The target, a Redoxin domain-containing protein from Chloroflexota, offers a binder two unlike surfaces side by side. One is greasy, built from Ile62, Ala65, Phe91, Val92, Ile122, Val127 and Leu128. The other is strongly basic, with Arg144, Arg145, Arg146 and His147 along one strand and Arg123 and Arg126 nearby. A binder has to bury oily side chains against the first while answering the positive charge of the second.

Target sequence: MRETATAEPTPEQQPVSTSLPDFTVDVYQGQDELGDQSVRFSEVMAQGRPVVLNFWAGLCPICRAEMPSLQQAYEEYGDRVLILGVDIGPFVQLGSRDDGLALLDELGITYPAGNTSDATVIRDYRVLGTPTTLFITPDGEVVRRRHGIFTEGQLSEFIEALLEASVSS

The starting 69-residue minibinder meets the site with a loop at Phe3 and Tyr4, its helix 1, and its helix 3, where Phe62 is the most deeply engaged side chain.

Starting binder sequence: QNFYKLSNEEKDRNEEIMLELLDEAEAKGMSEEEFEKEFDRVIEENAKSPEEREYMESFNAFILVIINQ

A model of the two together, with the target as the first chain:
């Protein structure tokens, strides 16, 4: 009899396993989208969405110039990709937590953002400057990495490519 | 806004130089003191303009975090 009233887990349900280095995000904003005030990046990846991972800092002038474009991308693509800003300013003398919060407020940024106590993200993700942005498929493949600001139209182009790569799985 | 005012080719060259320094620092297990000395030498030998010097100098804090872990 196949008249079950409850959904069954798929028999191929696998834990999300990513080769991406894990770290803790201490959330500034976007807790509803991220799930809690403090989350593991592996838990974010487990949501199964493509991810735009942006390492930034509160006193980073290039980040300040780029963040309005990331906000526009969030407004356009935020239902299809997860945009996550990770403030590393305290590790690299580019601002405190308070400087990061102030920049988000000043620019009217609403996409998910936080910081981390895990300085190892800088080594693990080869963050050689801010901003650094990675475009990651739901299965953990980094299909694009950008150090520095995007040229005109480039952010949308990279997100569209990420979306296309994410469907092929 | 034109941060650093370098061409893509200039940025690529300077980044490659810094990535090579990072690889060397990790392979040799450089201390922070050893790295700072090599960092200054690499910039002095390779920067062709004040703009390139400034760009390459911006890598210092990030590489230090990497090598000190």
């Amino acid at each position: 009899m196949r008249e079950t009233a409850t959904a069954e887990p798929t028999p191929e349900q696998q834990p999300v396993s990513t080769s991406l280095p894990d770290f803790t995000v201490d959330v500034y904003q976007g807790q509803d989208e991220l799930g809690d005030q403090s989350v593991r990046f592996s838990e974010v990846m487990a949501q199964g969405r493509p991810v735009v991972l942006n390492f930034w800092a509160g006193l980073c002038p290039i980040c300040r110039a780029e963040m309005p474009s990331l906000q526009q991308a969030y407004e356009e693509y935020g239902d299809r990709v997860l945009i996550l800003g990770v403030d590393i300013g305290p590790f690299v003398q580019l601002g405190s937590r308070d400087d990061g919060l102030a920049l988000l407020d000043e620019l009217g940024i609403t996409y998910p953002a936080g910081n981390t106590s895990d300085a190892t993200v800088i080594r693990d993700y080869r963050v050689l400057g801010t901003p650094t942005t990675l475009f990651i498929t739901p299965d953990g493949e980094v299909v694009r990495r950008r150090h520095g600001i995007f040229t005109e139209g480039q952010l949308s182009e990279f997100i569209e490519a990420l979306l296309e790569a994410s469907v092929s799985s | 806004q034109n941060f650093y005012k370098l061409s893509n080719e200039e940025k690529d060259r300077n980044e490659e130089i810094m990535l090579e320094l990072l690889d060397e620092a990790e392979a040799k297990g450089m201390s922070e003191e050893e790295f700072e000395k090599e960092f200054d030498r690499v910039i002095e030998e390779n920067a062709k303009s004040p703009e390139e010097r400034e760009y390459m100098e911006s890598f210092n804090a990030f590489i230090l975090v990497i090598i000190n872990q």

Every structure here is a model, and every change in binding is a computed estimate from that model, not a laboratory measurement. Each variant is compared with the reference, the best design so far; its mutations are carried forward only if it is predicted to do better.

## Phe3 and Phe59

This variant combines p.Phe3Tyr in the N-terminal loop with p.Phe59Val on helix 3. In the reference, Phe3 packs against target Pro61, Ile62 and Ala65, and Phe59 against Leu128 and His147. Probably, the pair leaves the binder binding the target just as tightly, so the reference stands. Tyr3 keeps only Ile62 and Val59 only Leu128, while binder Tyr55 gains a hydrogen bond to His147, which may offset part of the loss.

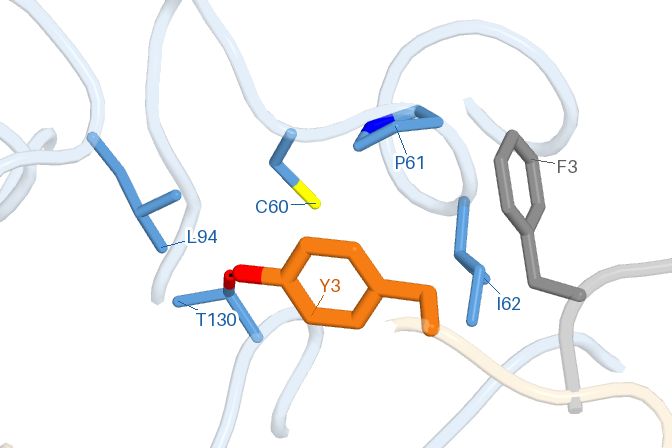
Close-up of p.Phe3Tyr, with the old side chain gray, the new one orange and target residues, including Pro61 and Ile62, blue; the old binder is laid onto the new pose. In every panel, a dashed line is a polar contact in that particular model; a bond that most other predictions lack is treated as absent in the text.

## Phe62 and Val65

Here p.Phe62Leu and p.Val65Ala change two neighbors on helix 3. Phe62 packs on target Val92, Val127, Leu128, Gly129 and Thr130; Val65 packs on Ile122. The double variant is predicted to bind as strongly, and the reference is unchanged. Leu62 keeps all but Thr130, whereas Ala65 has no lasting contact. Helix 1 gains polar contacts, including an Asp12 salt bridge with Arg144. Leucine is still oily, which plausibly suits the pocket.

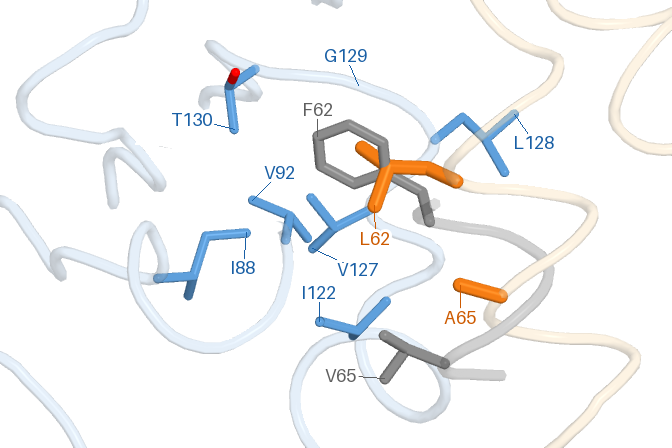
Close-up of p.Phe62Leu and p.Val65Ala, with target residues including Val92, Ile122 and Leu128.

## Tyr4 and Ile66

The mutations are p.Tyr4Leu in the loop and p.Ile66Val near the end of helix 3. Tyr4 packs on target Ile62; Ile66 packs on Ile122 and Arg123, and its backbone hydrogen-bonds to Arg123. The interface with the target after both mutations is plausibly as stable as before, and neither is carried forward. Leu4 and Val66 reproduce the old contacts, as might be expected when one oily side chain replaces another.

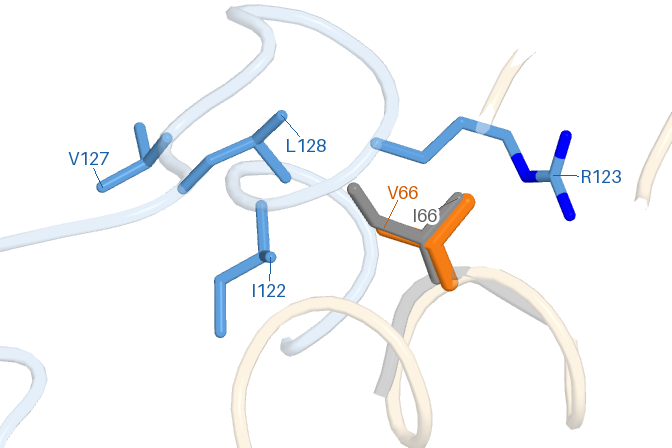
Close-up of p.Ile66Val, with target residues Ile122, Arg123, Val127 and Leu128.

## Ile66 to aspartate

p.Ile66Asp puts a negative charge where Ile66 packs on target Ile122 and Arg123. It is p.Ile66Asp whose consequences for binding are reported here: predicted binding holds, with no change of reference. Asp66 still touches Ile122, but the backbone hydrogen bond to Arg123 and the Glu26 salt bridge with that arginine are gone. Elsewhere, Asp12 gains salt bridges with Arg144 and Arg146, and Glu15 a hydrogen bond to the backbone of His147. These gains may balance the losses.

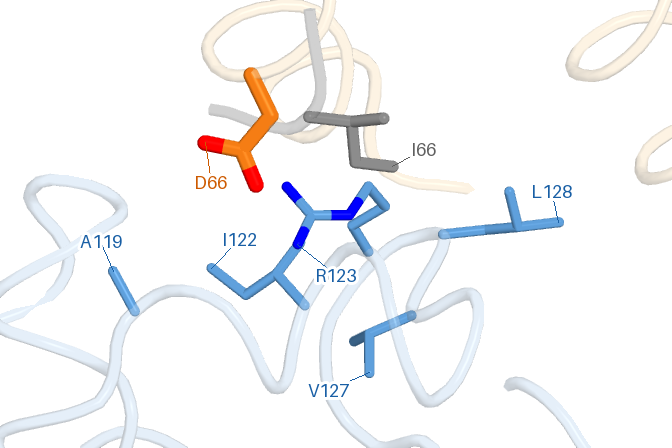
Close-up of p.Ile66Asp, with target residues including Ala119, Ile122 and Arg123.

## Glu26 and Val65

p.Glu26Leu on helix 1 removes a side chain that forms salt bridges with target Arg123 and Arg126. p.Val65Tyr on helix 3 replaces one that packs on Ile122. Together, the model predicts, they render the binder much stickier toward the target, and both are carried into the new reference. Leu26 makes only marginal contact with Arg123, while Tyr65 reaches Phe91 and Val92 as well as Ile122. The larger aromatic surface is a likely contributor, but the pair does not separate the two effects. Asp12 and Glu15 also gain polar contacts with the basic strand.

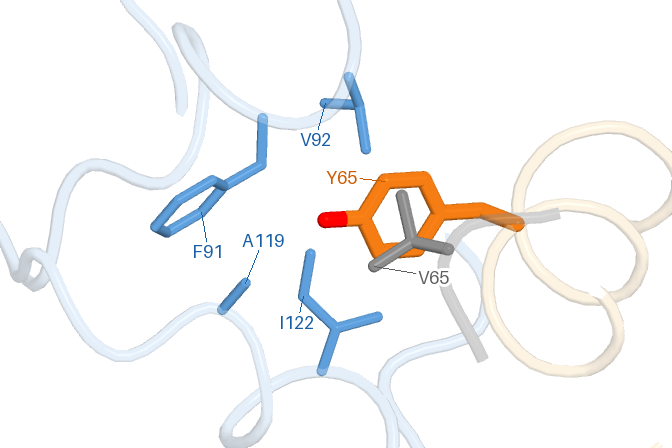
Close-up of p.Val65Tyr, with target residues Phe91, Val92, Ala119 and Ile122.

## Phe62 to tyrosine

p.Phe62Tyr adds a hydroxyl to the side chain that, in the new reference, packs on target Ile88, Val92, Leu94, Val127, Leu128, Gly129 and Thr130. The prediction is that p.Phe62Tyr leaves the binder binding the target much less tightly, so Phe62 stays. Tyr62 gains a hydrogen bond to Thr130 but loses Ile88 and Leu94. The likely reason is that a polar group is costly in so oily a pocket, and one hydrogen bond does not repay it.

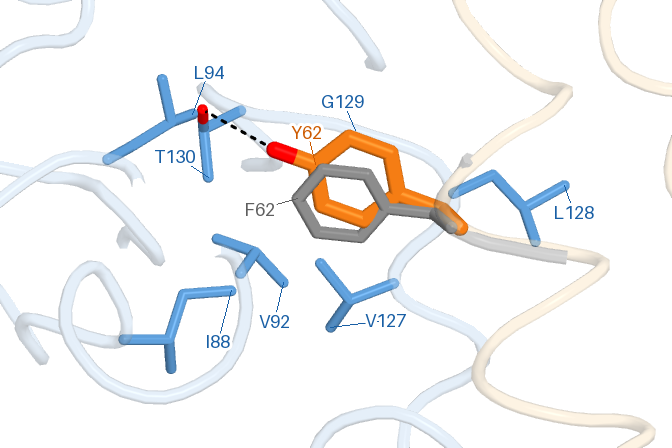
Close-up of p.Phe62Tyr, with target residues including Val92, Leu128 and Thr130.

## Tyr65 to phenylalanine

p.Tyr65Phe removes only the hydroxyl from Tyr65, which packs on target Phe91, Val92 and Ile122. The p.Tyr65Phe variant is predicted to bind less strongly, and Tyr65 is retained. Phe65 keeps Phe91 and Ile122 but not Val92. The hydroxyl therefore seems to matter, although the contacts show no hydrogen bond that would explain why.

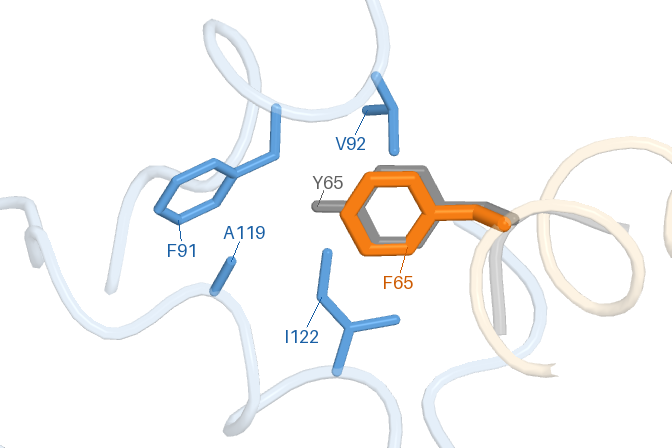
Close-up of p.Tyr65Phe, with target residues Phe91, Val92, Ala119 and Ile122.

## Glu15 to alanine

p.Glu15Ala trims a helix 1 side chain that forms a salt bridge with target Arg145, hydrogen-bonds to the backbone of His147 and packs on His147. The interface with the target after p.Glu15Ala is plausibly as stable as before, and the reference keeps Glu15. Ala15 retains only the His147 packing, and the loop contacts shift, with Tyr4 moving from Ile62 to Ile149. The predicted binding seems not to depend on this one salt bridge.

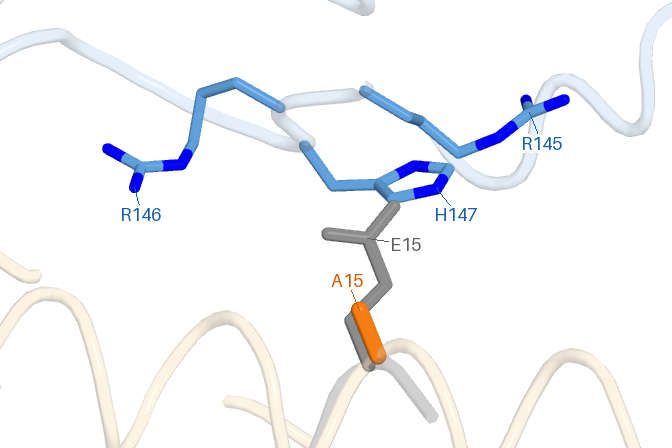
Close-up of p.Glu15Ala, with target residues Arg145, Arg146 and His147.

## Glu15 to arginine

p.Glu15Arg reverses the charge at the same place, beside target Arg145 and His147. It is p.Glu15Arg whose consequences for binding are reported here: predicted binding worsens greatly, and the mutation is dropped. Arg15 hydrogen-bonds to His147 but sits close to Arg145, and the Asp12 salt bridges with Arg144 and Arg146 disappear. Since alanine is tolerated here, the harm more likely comes from adding positive charge than from losing glutamate.

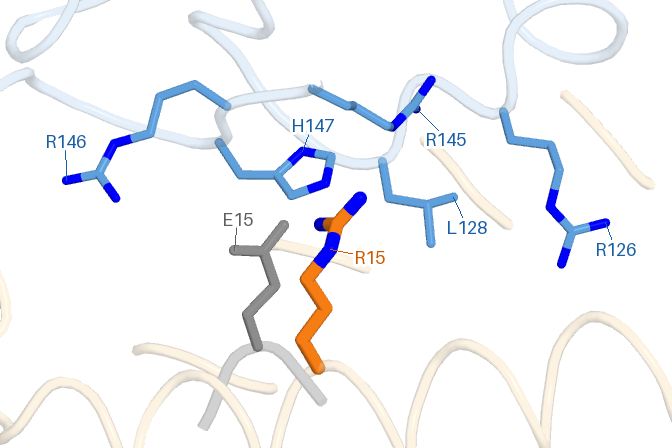
Close-up of p.Glu15Arg, with target residues including Arg145, Arg146 and His147.

## Phe3 and Ile66

This variant joins p.Phe3Trp, at a loop residue packing on target Pro61, Ile62 and Ala65, with p.Ile66Tyr, at a helix 3 residue touching Ile122 and Arg123. The model predicts that the pair renders the binder far less sticky toward the target, and the reference is kept. Neither new side chain can be placed reliably, so the contacts offer no explanation, and the blame cannot be divided from this pair alone.

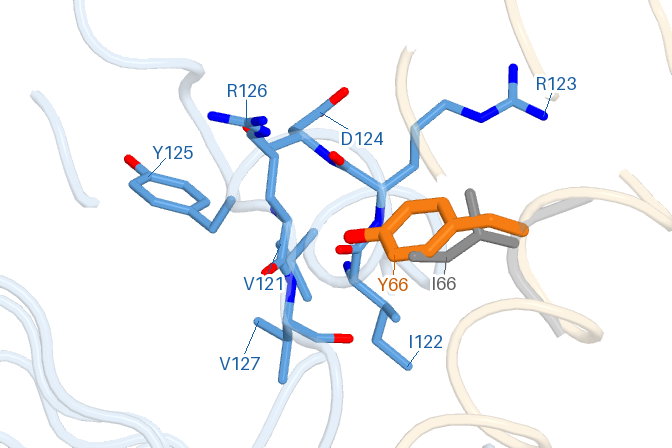
Close-up of p.Ile66Tyr, with the variant laid onto the earlier design's pose and target residues including Ile122 and Arg123.

## Leu26 and Phe62

p.Leu26Glu restores the original glutamate in place of a leucine that hardly contacts target Arg123. p.Phe62Met changes the side chain filling the pocket around Val92 and Leu128. Probably, the two leave the binder binding the target just as tightly, and neither is adopted. Glu26 regains salt bridges with Arg123 and Arg126; Met62 gives up Ile88, Leu94 and Thr130 but gains Ile122. Methionine is oily and flexible, which may be why the pocket accepts it.

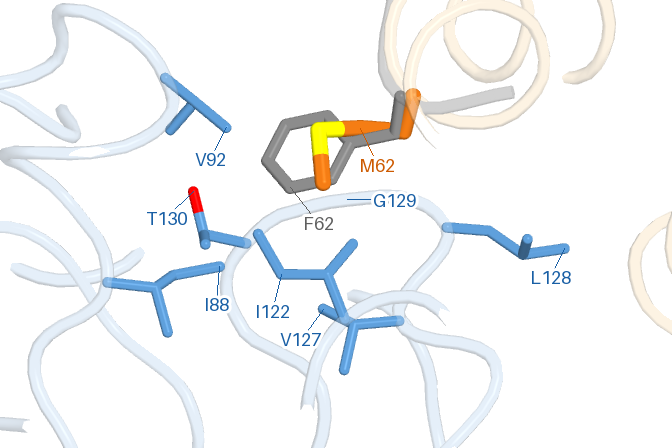
Close-up of p.Phe62Met, with target residues including Val92, Ile122 and Leu128.

## Gln69 to asparagine

p.Gln69Asn shortens the C-terminal side chain, which hydrogen-bonds to the backbone of target Ala119. The p.Gln69Asn variant is predicted to bind as strongly, leaving the reference as it is. Asn69 loses that bond and only grazes Arg123, so this contact appears dispensable.

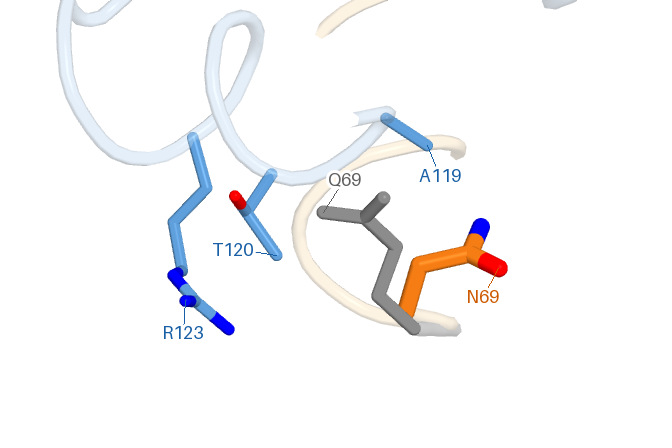
Close-up of p.Gln69Asn, with target residues Ala119, Thr120 and Arg123.

## Phe3 to tryptophan

p.Phe3Trp now appears alone, replacing the phenylalanine that packs on target Pro61, Ile62 and Ala65. The interface with the target after p.Phe3Trp is plausibly as stable as before; Phe3 remains in the reference. Trp3 packs on Ile62 and Gly148. This casts suspicion on p.Ile66Tyr in the earlier pair, perhaps because of its bulk, though an effect of the combination is not excluded.

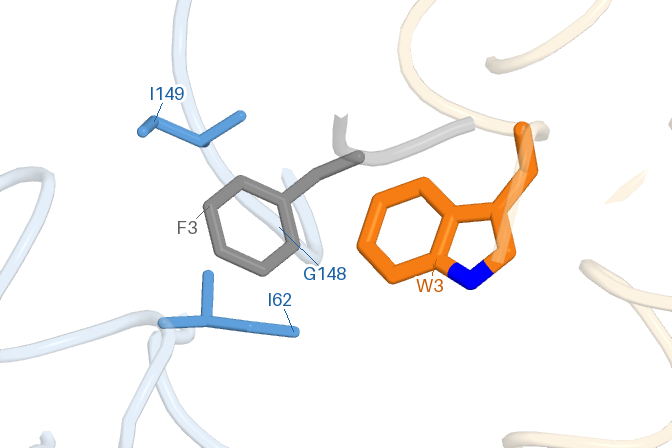
Close-up of p.Phe3Trp, with the old binder laid onto the new pose and target residues Ile62, Gly148 and Ile149.

## Phe62 to serine

p.Phe62Ser replaces the large aromatic ring in the pocket lined by target Ile88, Val92, Leu94, Val127 and Leu128 with a small polar group. It is p.Phe62Ser whose consequences for binding are reported here: predicted binding worsens greatly, and Phe62 stays. Ser62 touches only Leu128, packing on it and hydrogen-bonding to its backbone. The likely cause is the loss of most of the oily contact.

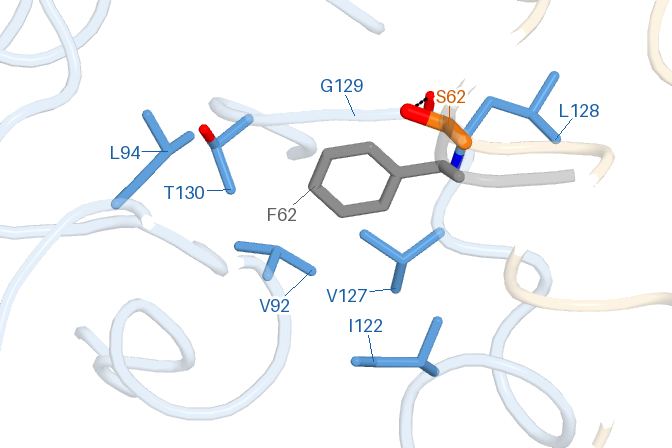
Close-up of p.Phe62Ser, with target residues including Val92, Val127 and Leu128.

## Phe3 and Asp12

p.Phe3Val shrinks the loop residue that packs on target Pro61, Ile62 and Ala65, and p.Asp12Gln neutralizes the helix 1 residue that forms salt bridges with Arg144 and Arg146. The prediction is that together they render the binder far less sticky toward the target, so both are rejected. Neither new side chain keeps a lasting contact, and Glu15 also loses its bonds to Arg145 and His147. Losing negative charge beside the arginines probably hurts, but the share due to Val3 is unresolved.

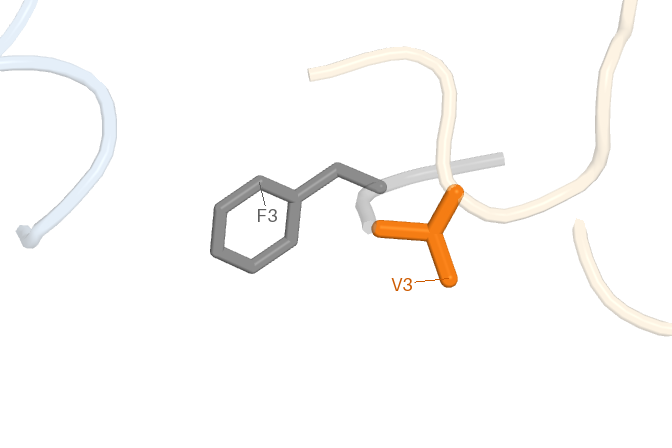
Close-up of p.Phe3Val, with the old binder laid onto the new pose and no target residue close enough to be drawn.

## Phe59 to methionine

p.Phe59Met exchanges a helix 3 aromatic that packs on target Leu128 and His147 for a flexible, oily chain. The prediction is that p.Phe59Met leaves the binder binding the target much more tightly, and it joins p.Glu26Leu and p.Val65Tyr in the new reference. Met59 touches the same two residues, and Phe3 even loses Pro61, so the contacts do not explain the size of the gain.

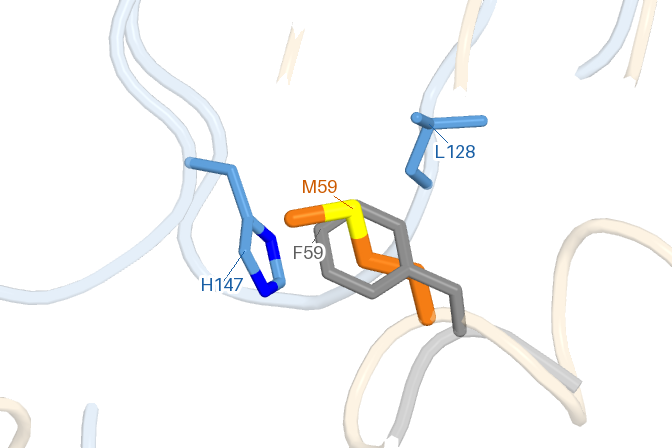
Close-up of p.Phe59Met, with target residues Leu128 and His147.

## Lys11 and Tyr65

p.Lys11Tyr replaces a helix 1 lysine that packs on target Arg146 despite their like charges and hydrogen-bonds to the backbone of Ile149. p.Tyr65Leu replaces the tyrosine packing on Phe91, Val92 and Ile122. The double variant is predicted to bind as strongly, and the reference is unchanged. Tyr11 keeps the Arg146 packing, while Leu65 keeps only Ile122. Relief of the charge clash at position 11 may compensate for the loss at 65, but the pair cannot show it.

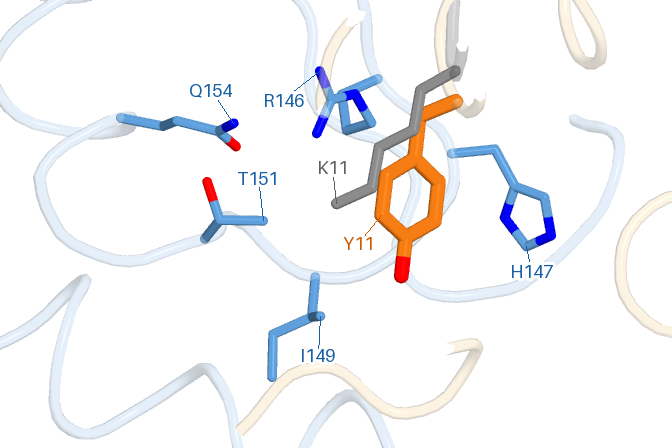
Close-up of p.Lys11Tyr, with target residues including Arg146, His147 and Ile149.

## Leu22 and Phe62

p.Leu22Gln alters a helix 1 side chain that packs on target Arg126, and p.Phe62Ala cuts back the one filling the pocket around Val92, Val127 and Leu128. The interface with the target after both mutations is predicted to be less stable, and neither is kept. Gln22 hydrogen-bonds to the backbone of Val127 and packs on Leu128; Ala62 retains Val127 and Leu128 and gains Ile122, but loses the rest. The smaller oily surface at 62 is a reasonable suspect, though Gln22 may contribute.

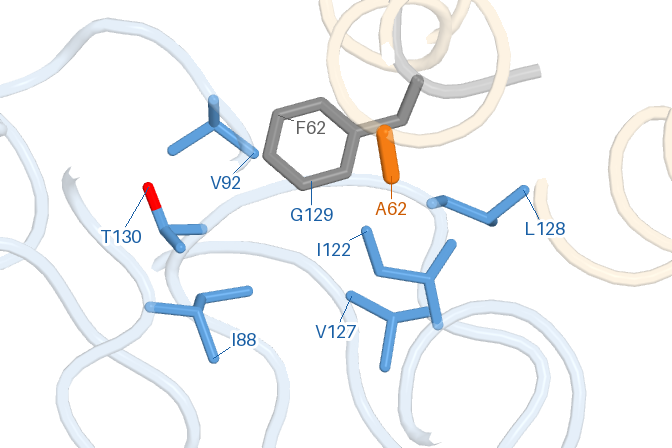
Close-up of p.Phe62Ala, with target residues including Val92, Val127 and Leu128.

## What this target wants from a binder

The best design overall is the reference carrying p.Glu26Leu, p.Val65Tyr and p.Phe59Met, predicted to bind far more tightly than the starting binder.

Final binder sequence: QNFYKLSNEEKDRNEEIMLELLDEALAKGMSEEEFEKEFDRVIEENAKSPEEREYMESMNAFILYIINQ

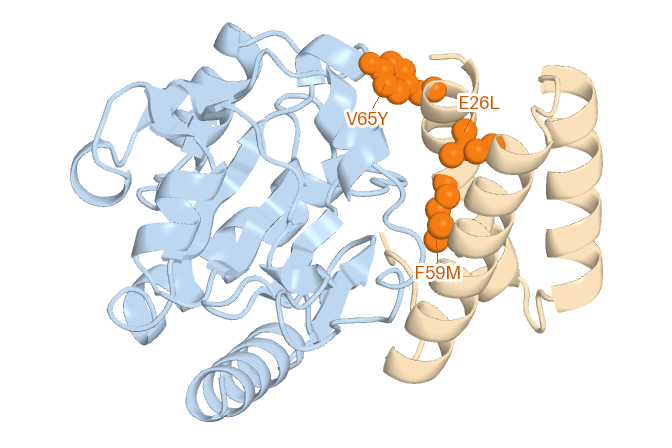
The whole final complex, with the target pale blue, the binder pale orange and the side chains that differ from the start shown as orange spheres.

The predictions favor a large, purely oily side chain at position 62, where the binder fills the target's pocket around Val92, Val127 and Leu128. Phenylalanine serves well, and leucine and methionine hold up in paired variants; tyrosine and serine are costly, and alanine looks poor, though it was tried only alongside another change. At position 65, tyrosine is preferred to phenylalanine against Phe91, Val92 and Ile122, while leucine holds only in company with Tyr11. At 59, methionine is favored over phenylalanine beside Leu128 and His147, for reasons the contacts leave open.

Facing the arginine strand, helix 1 should avoid added positive charge at position 15, where alanine is tolerated but arginine is not. Acidic Asp12 is worth keeping as a partner for Arg144 and Arg146, although its replacement was never tested alone. In the loop, position 3 accepts tryptophan, and tyrosine in a pair; valine remains doubtful. Position 66 tolerates aspartate, and valine in a pair, but bulky tyrosine is best avoided, on evidence from a pair only. Position 69 seems free to vary between glutamine and asparagine. In short, the model rewards oily bulk in the pocket and no extra positive charge beside the arginines.